The target was a putative acyltransferase from the Terrabacteria group, possibly a single domain of it.

Target sequence: MMIRPARVEDIPKMCNLMFQLTQHEISHRDMENRLNFVNESPFDFLYVCEEKSNIVGVLGFRIRENIEEVSKYGEISVIVVDLENRGKGIGRYLMNYAEQLAKEHGCVGTWLVSGFGREEEAHKFYKQLGYEITGYRFVKRN

Starting antibody Fv, numbered sequentially along its heavy (H:) and light (L:) chains: VH: QITLKESGPTLVKPTQTLTLTCTVSGFSLTDYGVNWIRQPPGKALEWLGVILQKGTKNYNAAFMSRLTITKDNSKNQVVLTMNNMDPVDTATYYCARAEGAIALTPIAYWGQGTLVTVSS VL: DIQMTQSPSSLSASVGDRVTITCKASQDINNNLAWYQQKPGKAPKLLIYDASSRYTGVPDRFSGSGYGTDFTFTISSLQPEDIATYFCQQYYNLPLTFGQGTKLEIK

Every structure and binding effect described here was computed, and none was measured.

## Candidate 1: H:I102V

The first change was H:I102V in CDR-H3, and predicted affinity decreased. The isoleucine had rested against Y97, Q100, L101 and E104 on a target helix (target residues carry no prefix). Valine is only one carbon shorter, yet the candidate could not be placed reliably on the target. Poorer coverage of the helix was a possible cause. The starting antibody remained the working design.

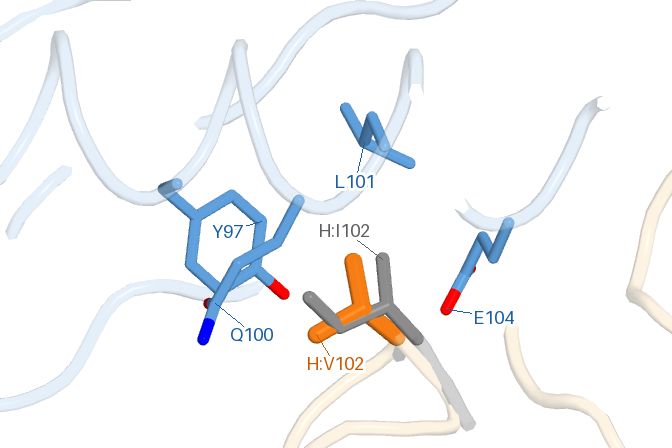
H:I102V beside Y97, Q100, L101 and E104, with the old side chain in gray, the new one in orange and target residues in blue. Throughout, dashed lines are the polar contacts of just the one model drawn; only those that persist from model to model count as bonds in the text.

## Candidate 2: H:G100L and L:N32Y

Next came H:G100L in CDR-H3 with L:N32Y in CDR-L1, and the pair scored above the working design. The glycine had only grazed Y97, and the asparagine Q100. Now leucine lay against Y97 and tyrosine against Q100. There was a price: H:Q53 lost its hydrogen bond to Y47, and H:A101 lost both its contact with Y47 and its backbone hydrogen bond to Y97. Burying more of the helix apparently outweighed that, although neither change could be credited alone. Both were carried forward.

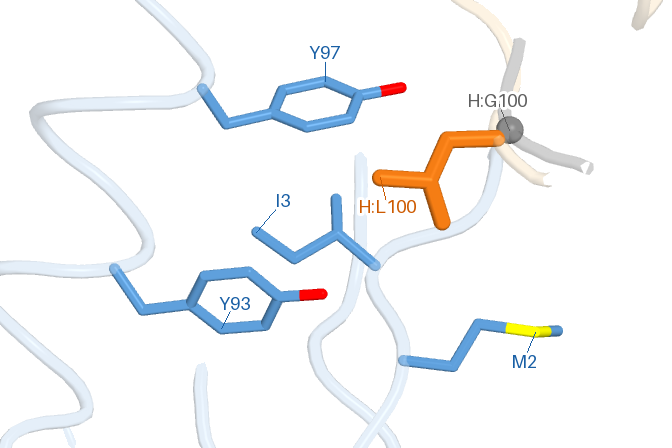
H:G100L with target residues M2, I3, Y93 and Y97.

## Candidate 3: H:I102V and L:Y32S

Combining H:I102V with L:Y32S was expected to reduce affinity. Valine kept the isoleucine's contacts with Y97, L101 and E104, but serine no longer reached Q100. H:L104 and L:L94 also stopped packing against E104, while H:Q53 regained its bond to Y47. Two smaller side chains seemed to loosen the fit along the helix, and neither was kept.

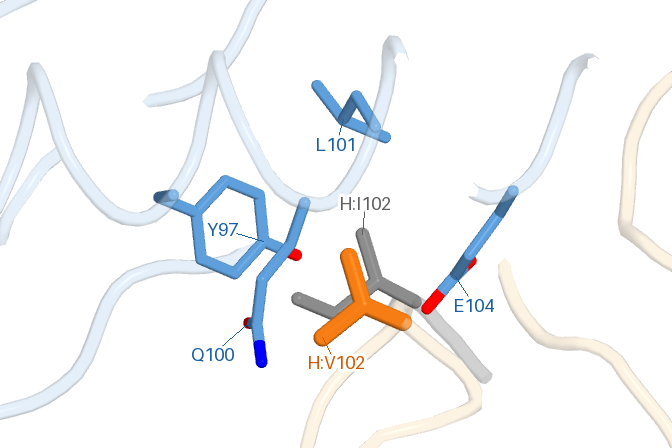
H:I102V against the target's Y97, Q100, L101 and E104.

## Candidate 4: L:Y92D

With L:Y92D in CDR-L3, predicted affinity hardly moved. Aspartate preserved the backbone hydrogen bond to K103 and added a salt bridge to the same lysine, and the bond from H:Q53 to Y47 reappeared. Why no gain? Perhaps pairing the charges only just repaid the cost of taking them out of water. The working design kept its tyrosine.

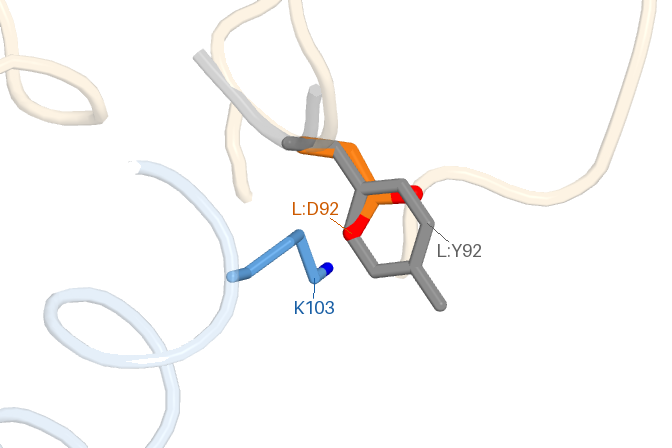
L:Y92D next to target K103.

## Candidate 5: H:Q53V and H:K54H

Two neighbouring changes in CDR-H2, H:Q53V and H:K54H, scored far below the working design. The glutamine had leaned on F45. The lysine had done much more, lying along S41, P42 and F45 and hydrogen bonding to the backbone of V38, S41 and D44. No trustworthy complex emerged without them. Histidine, shorter and mostly neutral, probably could not replace an ammonium group reaching several backbone oxygens, though the valine may have contributed too. Both were dropped.

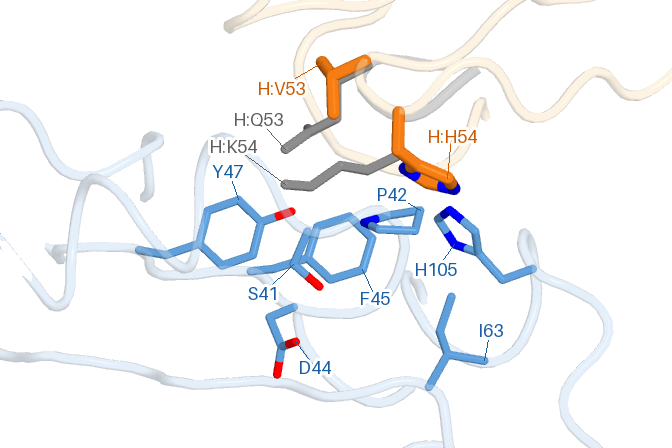
H:Q53V and H:K54H laid onto the earlier design's pose, near target S41, P42, D44, F45 and Y47.

## Candidate 6: H:Y32V and H:N58H

When H:Y32V in CDR-H1 joined H:N58H in CDR-H2, predicted affinity decreased sharply. The tyrosine had brushed R4 and P5, and the asparagine had hydrogen bonded to the backbone of E104. The new binding arrangement was too uncertain to read. Losing that bond, or the aromatic cover near P5, could have been responsible, and the working design stood.

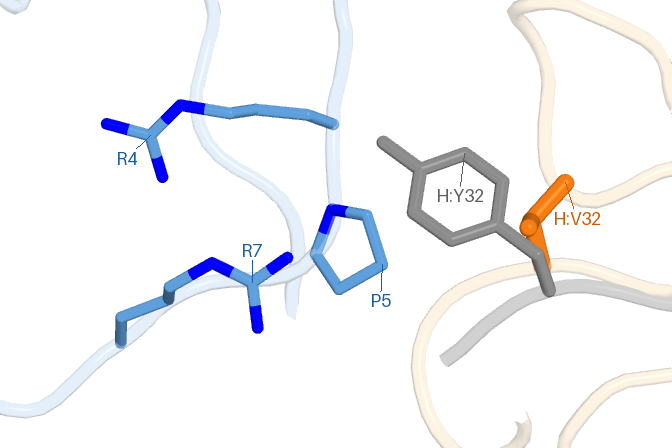
H:Y32V superimposed on the earlier design's pose, with target R4, P5 and R7.

## Candidate 7: H:E99M and H:I102Y

The CDR-H3 pair H:E99M and H:I102Y was expected to reduce affinity greatly. The glutamate had made only glancing contact with M2, whereas the isoleucine had fitted among Y97, L101 and E104. The candidate found no convincing position on the target and was set aside. Crowding by the tyrosine ring was a reasonable suspicion, but its effect could not be separated from the methionine's.

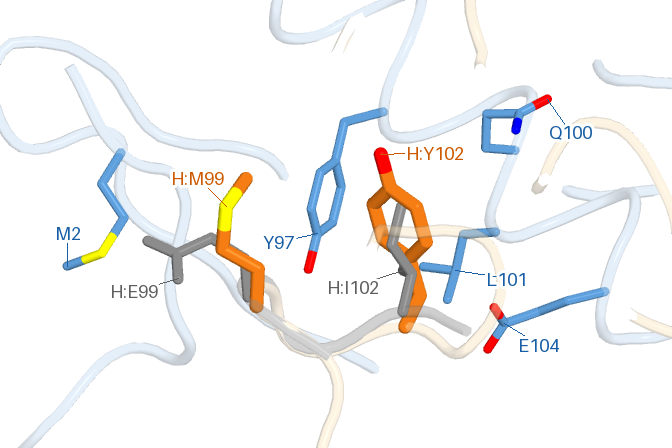
H:E99M and H:I102Y with target M2, Y97, Q100, L101 and E104.

## Candidate 8: H:E99L

The single change H:E99L increased predicted affinity. Like the glutamate, leucine only skimmed M2, so direct contacts explained little, although H:Q53 recovered its hydrogen bond to Y47. Removing a charge beside a nonpolar methionine may have helped, or the loop may have settled differently. H:L99 entered the working design.

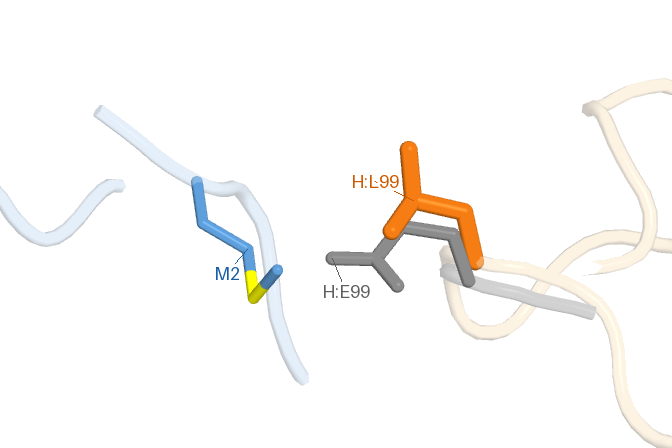
H:E99L beside target M2.

## Candidate 9: H:L52R and H:L100I

This candidate carried H:L52R in CDR-H2 and H:L100I in CDR-H3, and it scored far below the working design. H:L52 had sat against E104 and H105, and H:L100 against M2 and Y97. Arginine might look a natural partner for E104, but the prediction gave no dependable complex. Its length and charge may have been unwelcome at a packed site, and isoleucine's branching near the backbone may have strained the loop. Both leucines stayed.

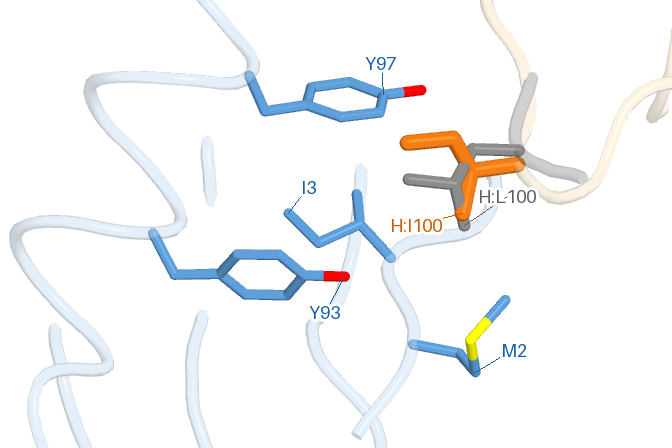
H:L100I among target residues M2, I3, Y93 and Y97.

## Candidate 10: L:Y92D

L:Y92D returned, now alongside H:L99, and scored about level with the working design. Again the backbone bond to K103 survived and a salt bridge formed, and this time H:L99 settled against M2. The extra contacts brought no clear predicted benefit, so the change was not adopted.

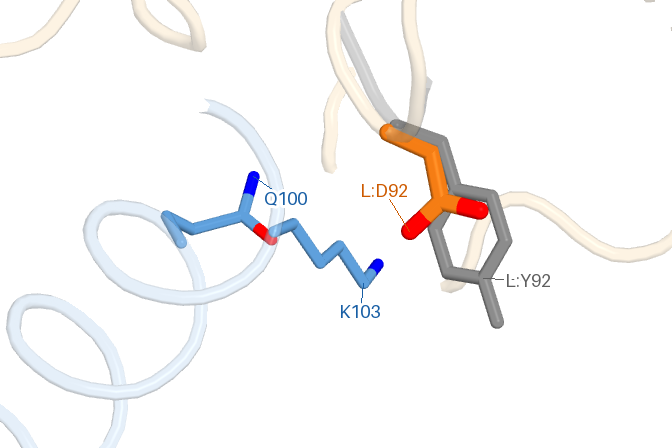
L:Y92D with target Q100 and K103.

## Candidate 11: H:Q53S and L:Y92D

Pairing L:Y92D with H:Q53S in CDR-H2 was expected to enhance affinity. Aspartate made its familiar bonds to K103. Serine, however, gave up the glutamine's hydrogen bond to Y47 and scarcely reached F45. Since aspartate alone had been neutral on this same design, serine appeared to make the difference, at least in its company. The contacts did not show why, though a smaller residue might have eased the fit of neighbouring H:K54. Both changes went into the working design.

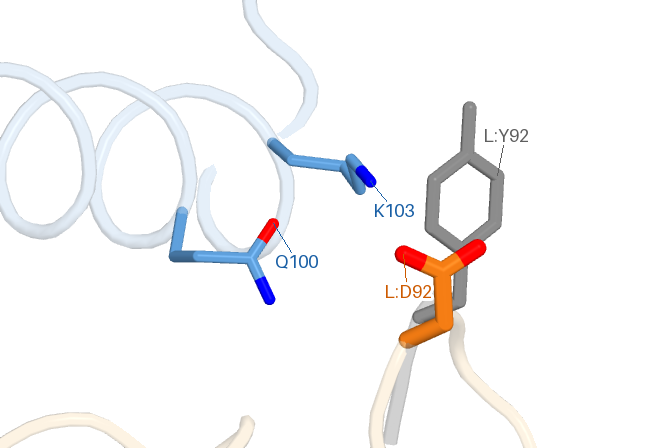
L:Y92D near the target's Q100 and K103.

## Candidate 12: H:L100G and H:P106G

Predicted affinity decreased with two glycines in CDR-H3, H:L100G and H:P106G. The leucine's packing against M2 and Y97 gave way to faint contact with I3 and Y97, although H:A101 regained its backbone bond to Y97. Neither proline nor glycine at H:106 engaged the target consistently. Lost nonpolar contact and a floppier loop were plausible costs, and the pair was discarded.

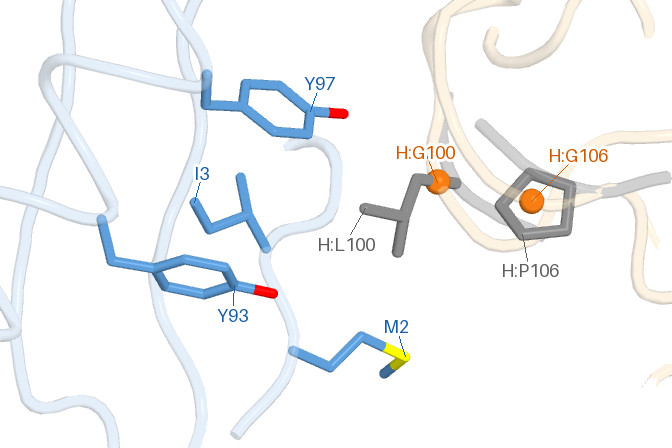
H:L100G and H:P106G with target M2, I3, Y93 and Y97.

## Candidate 13: H:T56N and H:A103K

H:T56N in CDR-H2 and H:A103K in CDR-H3 together brought a large decrease in predicted affinity. Threonine had rested on H105, and the alanine's backbone had hydrogen bonded to E104. The new complex could not be modelled with confidence. A long lysine might have displaced the loop from E104, or asparagine might have covered H105 less well. Neither was retained.

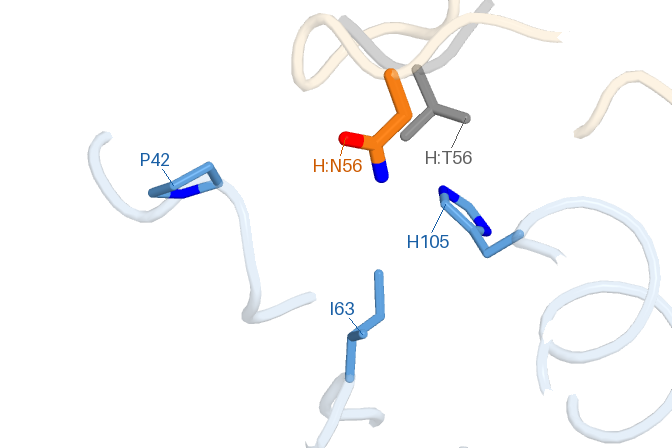
H:T56N near target P42, I63 and H105.

## Candidate 14: H:L52Q and H:L100I

With H:L52Q and H:L100I, the candidate scored far below the working design. Isoleucine preserved the contacts with M2 and Y97, while glutamine traded packing against E104 and H105 for a hydrogen bond to H105. CDR-H3 contacts shifted as well: H:I102 stopped packing against E104, and H:L104 against K103 and E104. A backbone bond from H:A101 to Y97 and contact between H:A103 and E104 did not compensate.

This suggested that H:52 needed a nonpolar residue, but both of its replacements had come with H:L100I, so the blame remained unresolved. The working design was unchanged.

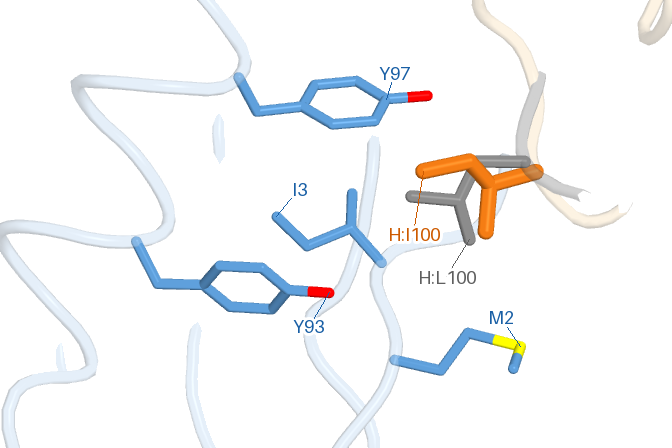
H:L100I beside the target's M2, I3, Y93 and Y97.

## Candidate 15: H:L100G and L:L94F

H:L100G combined with L:L94F in CDR-L3 was expected to reduce affinity substantially. Glycine lost M2 and only grazed Y97. Phenylalanine still lay against E104, as leucine had, but Q100 lost both its contact with H:L104 and its hydrogen bond to the backbone of L:Y91. The missing H:L100 side chain probably mattered, and the larger ring may have nudged neighbouring loops. Neither change was kept.

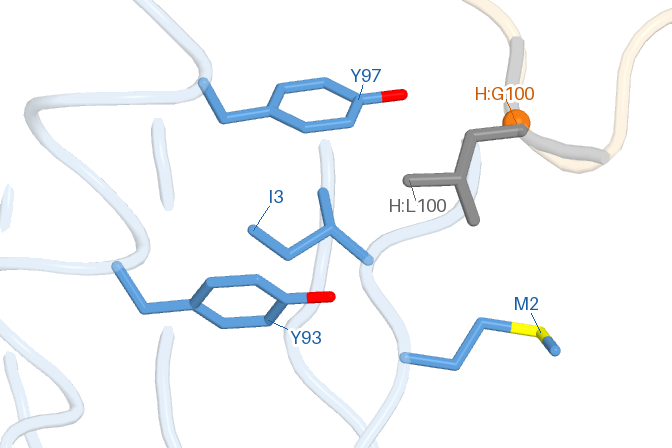
H:L100G with target residues M2, I3, Y93 and Y97.

## The resulting design

The best design was candidate 11, carrying H:Q53S, H:E99L, H:G100L, L:N32Y and L:Y92D. It scored far above the starting antibody, and its interface was predicted with moderate confidence.

Final sequence: VH: QITLKESGPTLVKPTQTLTLTCTVSGFSLTDYGVNWIRQPPGKALEWLGVILSKGTKNYNAAFMSRLTITKDNSKNQVVLTMNNMDPVDTATYYCARALLAIALTPIAYWGQGTLVTVSS VL: DIQMTQSPSSLSASVGDRVTITCKASQDINNYLAWYQQKPGKAPKLLIYDASSRYTGVPDRFSGSGYGTDFTFTISSLQPEDIATYFCQQYDNLPLTFGQGTKLEIK

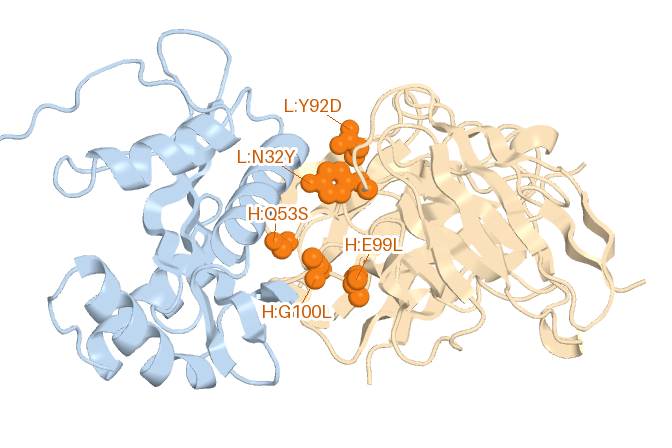
The whole final complex, with the target in pale blue, the binder in pale orange and side chains that differ from the start as orange spheres.

So what did this target want? The predictions favored close, largely nonpolar coverage of the helix from Y97 to H105 and of nearby M2. That meant leucines at H:99 and H:100, isoleucine at H:102 and tyrosine at L:32 against Q100. E104 was a hub, surrounded by H:L52, H:I102, H:L104 and L:L94 and hydrogen bonded by H:N58 and the CDR-H3 backbone. At the second patch, from V38 to F45, they favored keeping lysine at H:54 to reach the target's backbone, with a small serine beside it. Aspartate at L:92 paired with K103 but offered no clear gain alone.

The predictions argued against shortening H:I102. They also disfavored candidates that shrank H:100, H:32 or L:32, enlarged H:102, H:103 or L:94, made H:52 polar, or replaced H:K54, H:T56 or H:N58, though those warnings all came from paired changes. Overall, they favored preserving the fit against the helix over adding one more hydrogen bond or salt bridge.